Nanobody edits against a cupin domain-containing protein

The target was a cupin domain-containing protein from Myxococcia, possibly a single domain of it.

Target sequence: MADGGSDKPGESRGALGPIATKVLYEDERVRIWDQLIEPGETTGPHHHALPYALVTVEGAPLDVIPVEGFPMMHGSETLSVDLPDRTASVLEAGSYEDARNTGDRPYRAILVEFKQAAQADA

Starting nanobody, numbered sequentially along the chain: QVQLVETGGGLVQAGGSLRLSCATSGFILSNDIPGWYRQAPGKERELVASIIDDHIIMYADSVKGRFTISRDNAKNTISLEMNSLKPDDTAVYYCNIKGYDRGGENNWGQGTQVTVSS

This is the structural model for those sequences.
């Protein structure tokens, strides 16, 4: 398992972490995550480098917080979002964000990152 | 090539209310991401509110609890109800639709001015 040289600790780079809590499954097509955010806790700053499906198992209100020093997706304000139980969406890559559970119960989701778009095999 | 037309802007005193409406030229698909953005003079365009896949609603913190976004698929409209308006809400408001099935292009209206006097 290669650990690329771009993984050198830049002191500024140490601000970004994983997009979710734990990898459940990974192959060349997908990476599937469990995500748990307890009340008052955050994911930590992270970057969605791949398009992904977000499957909310147990929803909560979240704040989506811009990451200082990285490109803003939707301006400079924290966004408030209510995520219902048992819903799914497909979201684009590109966001730099943090997320805080502002509710009083745990937030749990499954994230499925898509490593390859369906390639034109023709 | 969805055409979007915003209406409902105007001048209002602080504490007042306005309702913005956005008429679209075609159906709003279930996986579209309709939204309202605003741009104050000298600032970048910022998200105010959006609806993702009909069930995820996002608001800028500065408007949460005061603004309500909604969509009416039968009328092909997207609305923004704005209550408890503040002078800091003064901006041009833009309707936007983005969606996977639209080739990834943003579709913007021409905007409607909202001015909140103190």
């Amino acid at each position: 398992m290669a650990d690329g040289g771009s993984d050198k600790p830049g002191e500024s780079r140490g601000a970004l972490g994983p997009i979710a809590t734990k990898v459940l499954y990974e192959d060349e097509r997908v990476r599937i995550w469990d995500q748990l955010i307890e009340p008052g806790e955050t994911t930590g700053p992270h970057h969605h480098a791949l398009p992904y499906a977000l499957v909310t198992v147990e929803g909560a209100p979240l704040d989506v917080i811009p990451v200082e020093g990285f490109p803003m997706m939707h301006g400079s304000e924290t966004l408030s979002v209510d995520l219902p139980d048992r819903t799914a969406s497909v979201l684009e890559a590109g966001s730099y964000e943090d997320a805080r559970n502002t509710g009083d119960r745990p937030y749990r989701a499954i994230l499925v990152e898509f490593k390859q778009a369906a390639q034109a095999d023709a | 090539q969805v055409q979007l037309v915003e209406t409902g802007g105007g001048l209002v005193q602080a504490g007042g209310s306005l309702r913005l409406s956005c008429a679209t030229s075609g159906f709003i698909l279930s996986n579209d991401i309709p939204g309202w953005y605003r741009q104050a003079p000298g600032k970048e365009r910022e998200l105010v509110a959006s609806i993702i896949d009909d069930h995820i609603i996002m608001y800028a913190d500065s408007v949460k609890g005061r603004f309500t976004i909604s969509r009416d698929n039968a009328k092909n409209t997207i609305s923004l109800e704005m209550n408890s308006l503040k002078p800091d809400d003064t901006a041009v408001y833009y309707c936007n639709i983005k969606g996977y099935d639209r080739g990834g292009e943003n579709n913007w209206g021409q905007g409607t001015q909202v001015t909140v006097s103190s």

Every structure and binding effect described here was predicted by computation, and none was measured in an experiment.

Trial 1. M58I was strongly disfavored by the calculation, relative to the starting design. In CDR2 of the nanobody, Met58 had rested against the target's Leu79 and Val81, two hydrophobic residues on one strand. With isoleucine there, the complex could not be modelled with confidence. Both side chains are nonpolar, so the difference probably lay in shape: methionine is long and flexible, whereas isoleucine is shorter and branches right beside the backbone. The starting design remained the current lead.

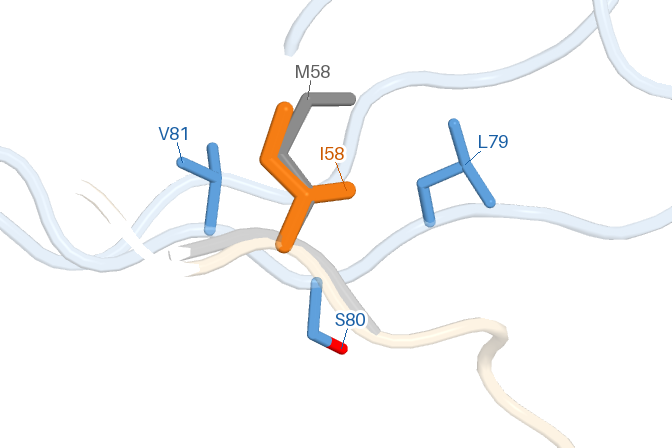
M58I laid onto the earlier design's pose, with the old side chain in gray, the new one in orange and the target's Leu79, Ser80 and Val81 in blue. Here and below, any dashes link polar atoms that lie close in one sampled model; only those that persist from model to model count as bonds in the text.

Trial 2. For S30D, the predicted effect was positive. Position 30 lies in CDR1, and neither serine nor aspartate kept up a contact with the target. The one gain appeared elsewhere, as the nanobody's Ile52 came to lie against the target's Leu91. The new negative charge may have influenced how the loops settled, but the contacts offered no direct explanation. The variant became the current lead, and Asp30 was carried forward.

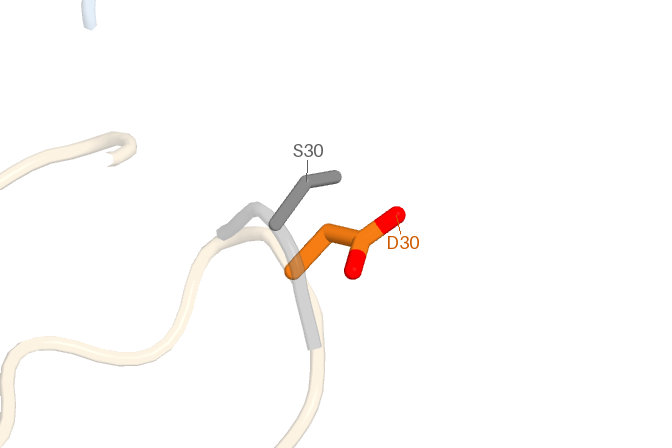
S30D in close-up, with no target residue near enough to be drawn.

Trial 3. I57A was computed to be highly unfavorable. The nanobody's Ile57, in CDR2, had only grazed the target's Ser80 and Val81, yet trimming it to alanine left no reliable model of the complex. Such faint contacts could hardly account for so large an effect. One plausible reading is that the bulk of isoleucine helped to shape CDR2, whose neighboring residues lay directly on the target. Ile57 stayed.

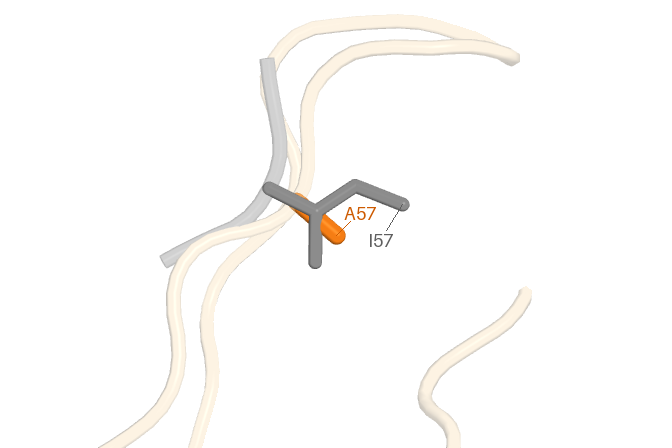
I57A laid onto the earlier design's pose, with no target residue within drawing range.

Trial 4. The calculation favored Y100F over the current lead. In CDR3, Tyr100 had leaned on the target's Pro51 and Val90. Phenylalanine, the same ring without its hydroxyl, kept Val90, left Pro51 and lay against the target's Leu91 and Glu92 as well. Removing the hydroxyl apparently let the ring settle along three consecutive residues, two of them hydrophobic. The current lead now carried S30D+Y100F.

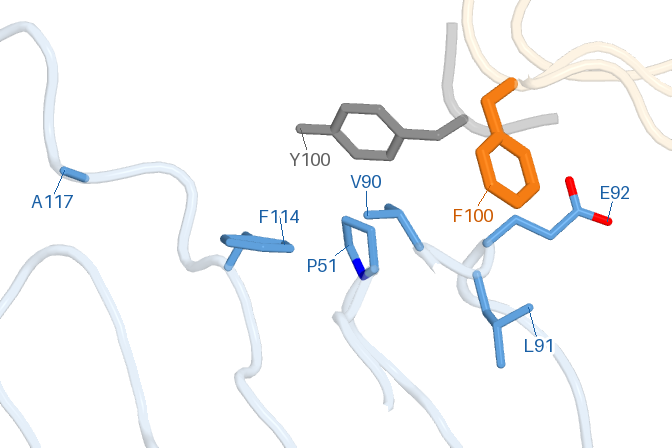
Y100F shown with the target's Pro51, Val90, Leu91, Glu92, Phe114 and Ala117.

Trial 5. P34L was computed to be favorable. Neither proline nor leucine at this CDR1 position touched the target in any lasting way, and the only change at the interface was the loss of a salt bridge between the nanobody's Arg38 and the target's Glu77. The contacts therefore did not explain the gain. Proline restricts the backbone and lacks an amide hydrogen, so leucine may have suited the nanobody's own fold better. The edit was kept, making S30D+P34L+Y100F the current lead.

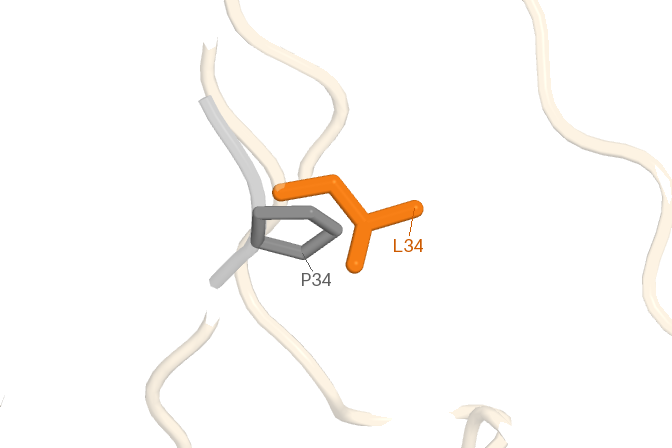
P34L in close-up, with no target residue close enough to appear.

Trial 6. The predicted effect of I56E was strongly negative. Ile56, in CDR2, had made a hydrophobic contact with the target's Leu83, and the glutamate variant yielded no trustworthy binding arrangement. A carboxylate is costly to remove from water, and a leucine side chain offers it neither a hydrogen bond nor an opposite charge. That mismatch was the likely cause, and the current lead kept Ile56.

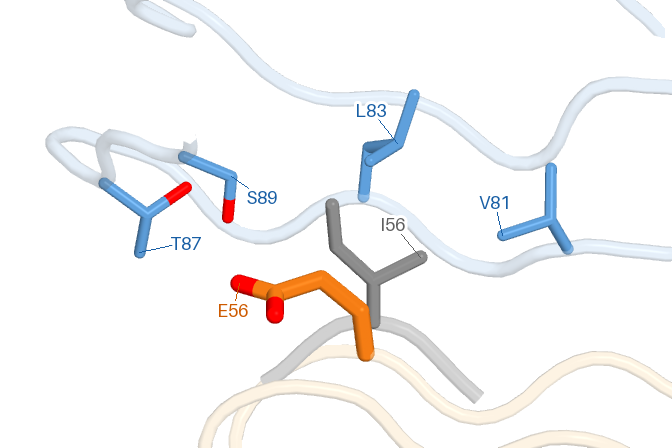
I56E laid onto the earlier design's pose, beside the target's Val81, Leu83, Thr87 and Ser89.

Trial 7. I52V was disfavored by the calculation. Ile52 of CDR2 had sat against the target's Leu91, while valine, one carbon smaller, only brushed Leu91 and Ser89. The nanobody's Met58 also lost its contact with the target's Leu79. Valine retains the branching and nonpolar character of isoleucine, which suggested that reach mattered here and that a small gap could loosen packing farther along the loop. The edit was dropped.

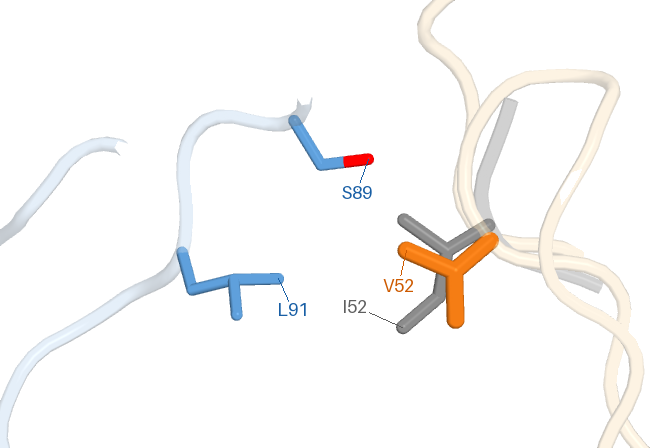
I52V next to the target's Ser89 and Leu91.

Trial 8. K98G had a negative predicted effect. In CDR3, Lys98 had lain along the target's Glu92 and formed a salt bridge with it. Glycine, with no side chain, did neither, and the nanobody's Phe100 also slipped away from the target's Leu91 and Glu92. The lysine thus seemed both to supply a complementary charge and to help hold the nearby ring in place, although the added flexibility of glycine could have contributed. The current lead was unchanged.

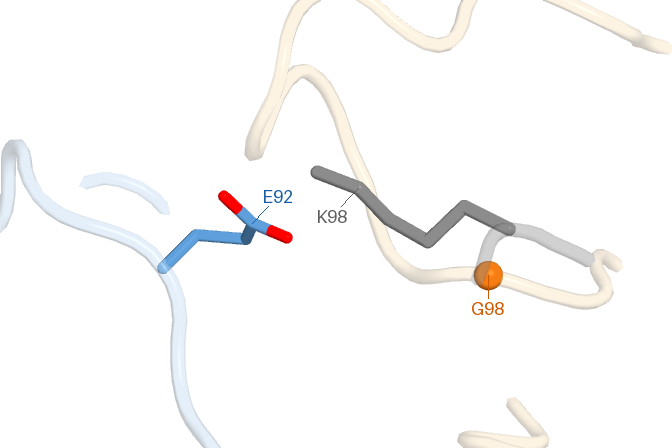
K98G shown with the target's Glu92.

Trial 9. D53H was computed to be about neutral. Asp53, in CDR2, had touched the target's Ser89 and formed a hydrogen bond with it. Histidine still touched Ser89 but bonded to the backbone of the target's Val90 instead. The nanobody's His55 lost its own hydrogen bond to Ser89, and near the target's Glu77 the nanobody regained the Arg38 salt bridge while bringing its like-charged Glu46 close. These exchanges apparently balanced, suggesting that a negative charge was dispensable at position 53 when another polar group could find a partner. The current lead kept aspartate.

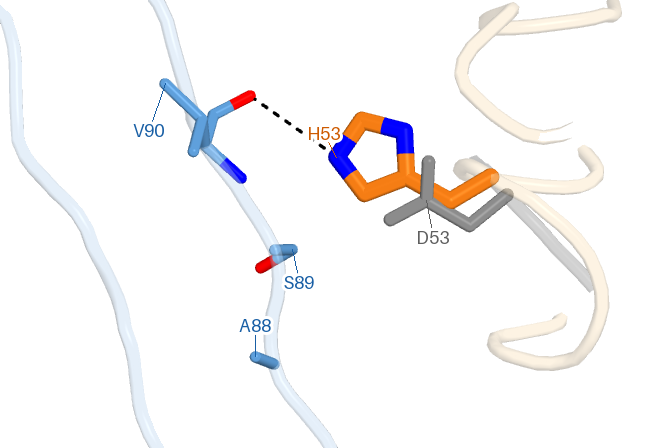
D53H beside the target's Ala88, Ser89 and Val90.

Trial 10. D53I was heavily disfavored by the calculation. Isoleucine preserved the contact with the target's Ser89, but its side chain could not form the hydrogen bond that aspartate had made. The nanobody's His55 lost its bonds to both Ser89 and the backbone of the target's Ala88, and Phe100 in CDR3 parted from the target's Leu91. Set beside the histidine result, this implied that the site called for a hydrogen-bonding side chain, with simple contact being insufficient. Asp53 was retained.

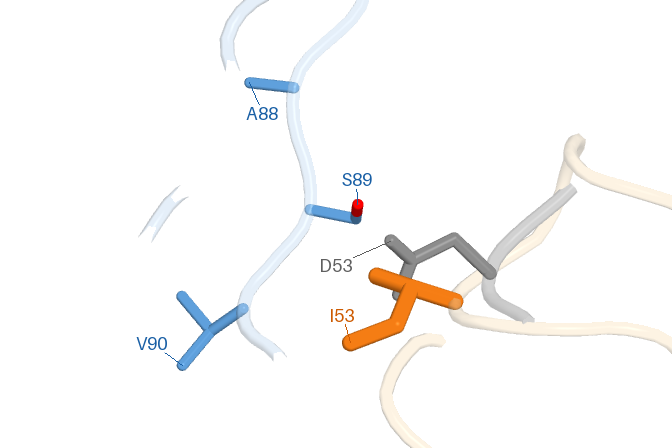
D53I beside the target's Ala88, Ser89 and Val90.

Trial 11. For H55R, the predicted effect was large and negative. His55 in CDR2 had nestled against the target's Pro84 and Thr87 while hydrogen bonding to Ser89 and the backbone of Ala88. With arginine, no dependable model of the complex emerged. Arginine can also donate hydrogen bonds, but it is much longer and carries a full positive charge. It probably could not reproduce the way the compact histidine ring combined packing with two closely spaced polar contacts. His55 remained in the current lead.

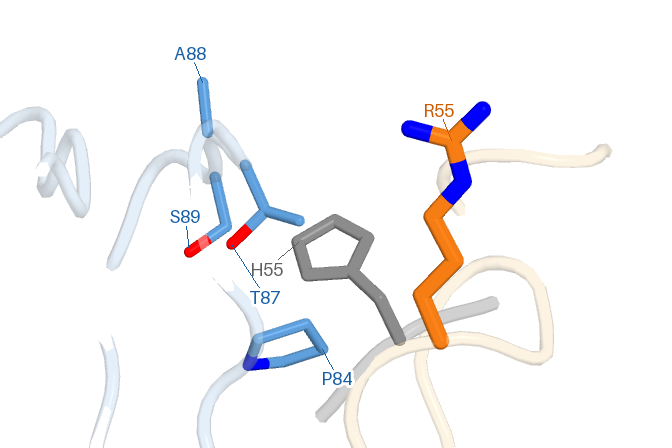
H55R shown with the target's Pro84, Thr87, Ala88 and Ser89.

Trial 12. I57Q was computed to be unfavorable. Like the isoleucine it replaced in CDR2, glutamine merely skimmed the target's Ser80, Val81 and Asp82. The losses came at other nanobody positions: Ile52 left the target's Leu91, His55 gave up its hydrogen bond to Ser89, and Lys98 lost its salt bridge with Glu92. Glutamine cost less than alanine had, but neither matched isoleucine. Both results fitted the idea that a bulky nonpolar residue here supported the binding surface indirectly. The edit was not kept.

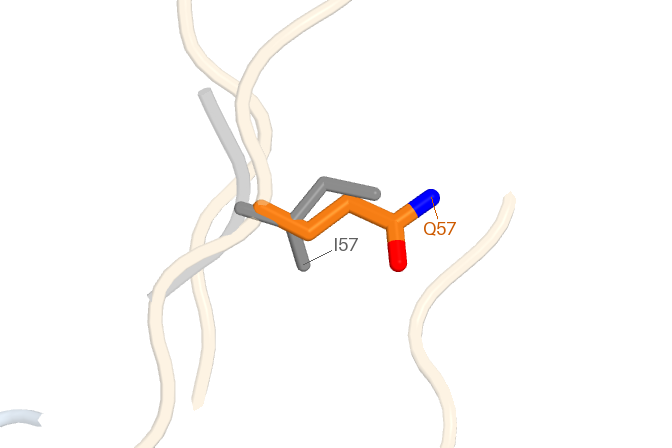
I57Q in close-up, with no target residue near enough to be shown.

Trial 13. The calculation disfavored K98S. Serine was too short to replace the packing and salt bridge of Lys98 with the target's Glu92, and the nanobody's Phe100 again lost Leu91 and Glu92 on the target. The salt bridge from the nanobody's Arg38 to the target's Glu77 returned without making up the difference. Because serine repeated the pattern seen with glycine, the missing lysine side chain looked a better explanation than backbone flexibility alone. Lys98 stayed.

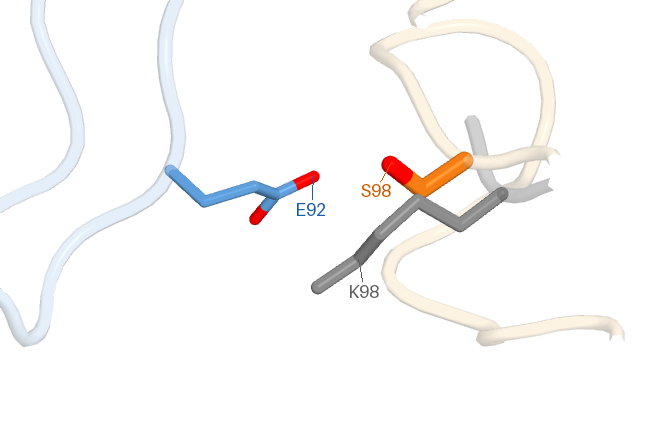
K98S shown with the target's Glu92.

Trial 14. The predicted effect of F100V was negative. Phe100 of CDR3 had covered the target's Val90, Leu91 and Glu92, whereas valine held no persistent contact with the target at all. Hydrophobicity alone was evidently insufficient, and the position seemed to need the reach and broad face of a ring. The current lead kept phenylalanine.

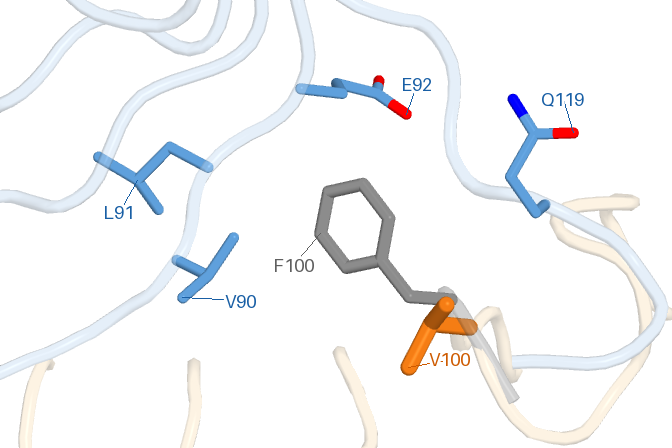
F100V alongside the target's Val90, Leu91, Glu92 and Gln119.

Trial 15. F100W was neither favored nor disfavored by the calculation. Tryptophan covered the same three target residues as phenylalanine, Val90, Leu91 and Glu92, and added a hydrogen bond to the Val90 backbone. Meanwhile the nanobody's Ile52 lost contact with Leu91, which may have offset that gain. The site therefore appeared to accept a larger aromatic group, even one with a polar atom, without rewarding it. Phe100 remained in place.

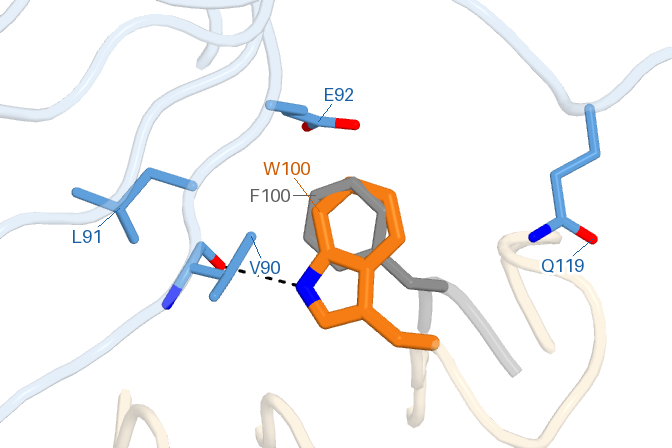
F100W alongside the target's Val90, Leu91, Glu92 and Gln119.

Trial 16. I56L made essentially no predicted difference. Leucine preserved this CDR2 position's contact with the target's Leu83 and also reached Leu91, while the nanobody's Arg38 paired once more with the target's Glu77. The additional contacts brought no clear benefit. Taken with the glutamate trial, this suggested that position 56 needed nonpolar character but allowed some latitude in shape. The current lead stayed as it was.

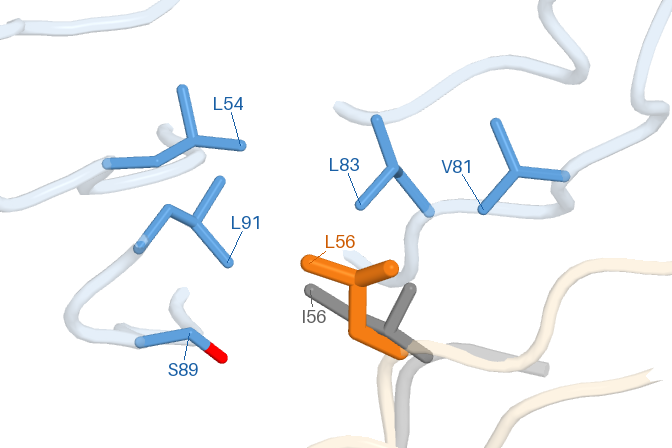
I56L among the target's Leu54, Val81, Leu83, Ser89 and Leu91.

Trial 17. K98H was computed to be very unfavorable. Replacing the CDR3 lysine that had paired with the target's Glu92 left the complex without a credible predicted structure. Histidine is shorter, more rigid and mostly uncharged at neutral pH, making it a poor stand-in for that salt bridge. Its ring may also have crowded its neighbors, although there were no contacts to show why it fared worse than glycine or serine. Lys98 was again retained.

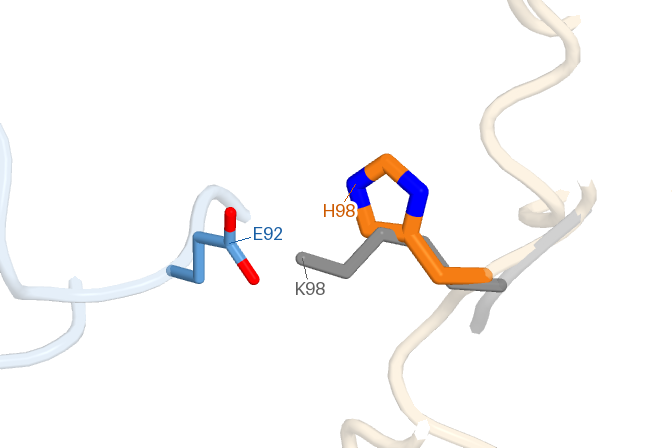
K98H laid onto the earlier design's pose, near the target's Glu92.

Trial 18. D53M had a strongly negative predicted effect. Methionine touched both Ser89 and Val90 of the target but gave up the hydrogen bond that Asp53 had made to Ser89. Elsewhere in the nanobody, His55 lost its bond to Ser89, Ser62 lost a backbone hydrogen bond with the target's Glu77, and Phe100 left the target's Leu91. A flexible nonpolar side chain had now fared as poorly as a branched one, strengthening the inference that this CDR2 position depended on hydrogen bonding. The edit was set aside.

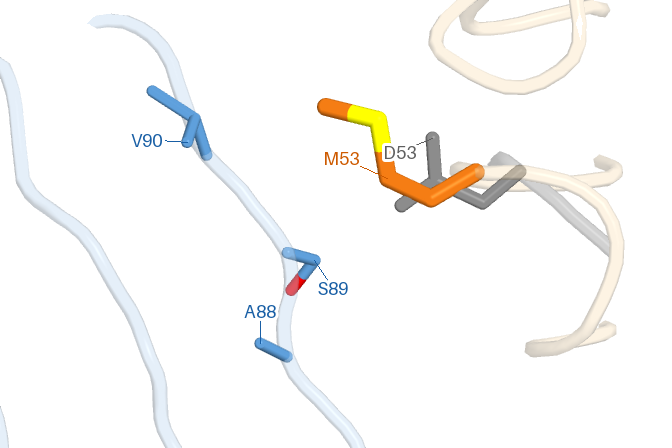
D53M beside the target's Ala88, Ser89 and Val90.

Trial 19. Y59R was disfavored by the calculation. Tyr59 in CDR2 had met the target's Ser80 through a hydrogen bond between the two backbones. Arginine kept that bond and added a salt bridge to the target's Asp82, and the nanobody's Ile57 gained a backbone pairing with Asp82 too. However, Phe100 in CDR3 came away from the target's Leu91 and Glu92. The local gains may have shifted the nanobody at the expense of that more valuable packing. Tyr59 stayed.

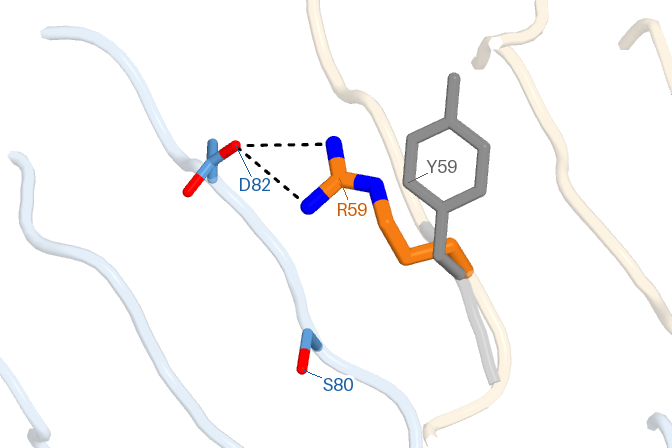
Y59R shown with the target's Ser80 and Asp82.

The best design overall was the lead established in trial 5, carrying S30D+P34L+Y100F. The calculation strongly favored it over the starting nanobody and modelled its interface with confidence.

Final sequence: QVQLVETGGGLVQAGGSLRLSCATSGFILDNDILGWYRQAPGKERELVASIIDDHIIMYADSVKGRFTISRDNAKNTISLEMNSLKPDDTAVYYCNIKGFDRGGENNWGQGTQVTVSS

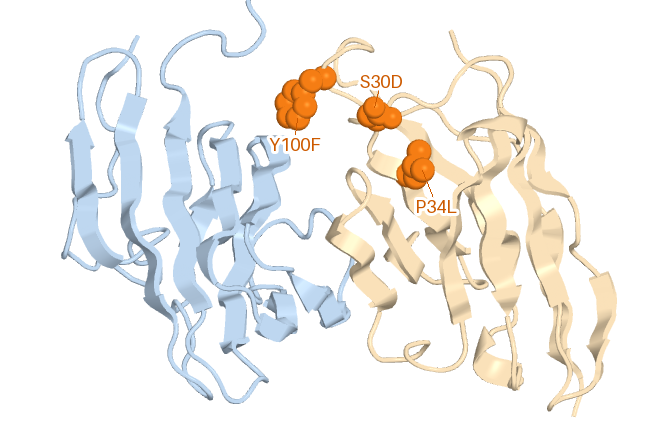
The whole final complex, with the target in pale blue, the nanobody in pale orange and the side chains that differ from the start as orange spheres.

The predictions favored a binder that covered the target from His74 to Glu92, with CDR2 at the center. Nonpolar side chains suited the target's hydrophobic strand residues: the nanobody's Met58 on Leu79 and Val81, isoleucine or leucine at 56 on Leu83, and Ile52 on Leu91. Around the target's Ser89, the preference was for hydrogen bonding, from aspartate or histidine at 53 and histidine at 55. In CDR3, it was for Lys98 opposite the target's Glu92 and phenylalanine or tryptophan at 100 along Val90 to Glu92. Asp30, Leu34 and Ile57 were also preferred, presumably for indirect reasons, since they made little or no contact.

The framework supplied the rest of the modelled interface, with Glu46, Leu47, Ala60, Asp61, Ser62 and Lys64 meeting the target between His74 and Ser80, partly through backbone hydrogen bonds. These positions were never edited, so their side-chain preferences remained unknown.

The calculations argued against nonpolar residues at binder position 53, a negative charge at 56, arginine at 55 or 59, isoleucine at 58, smaller side chains at 52 or 100, and each replacement tried for Ile57 or Lys98. Extra contacts did not in themselves improve predicted binding, and the designs that fared best kept the CDR2 packing, the polar contacts near the target's Ser89 and the CDR3 hold on its Glu92 together.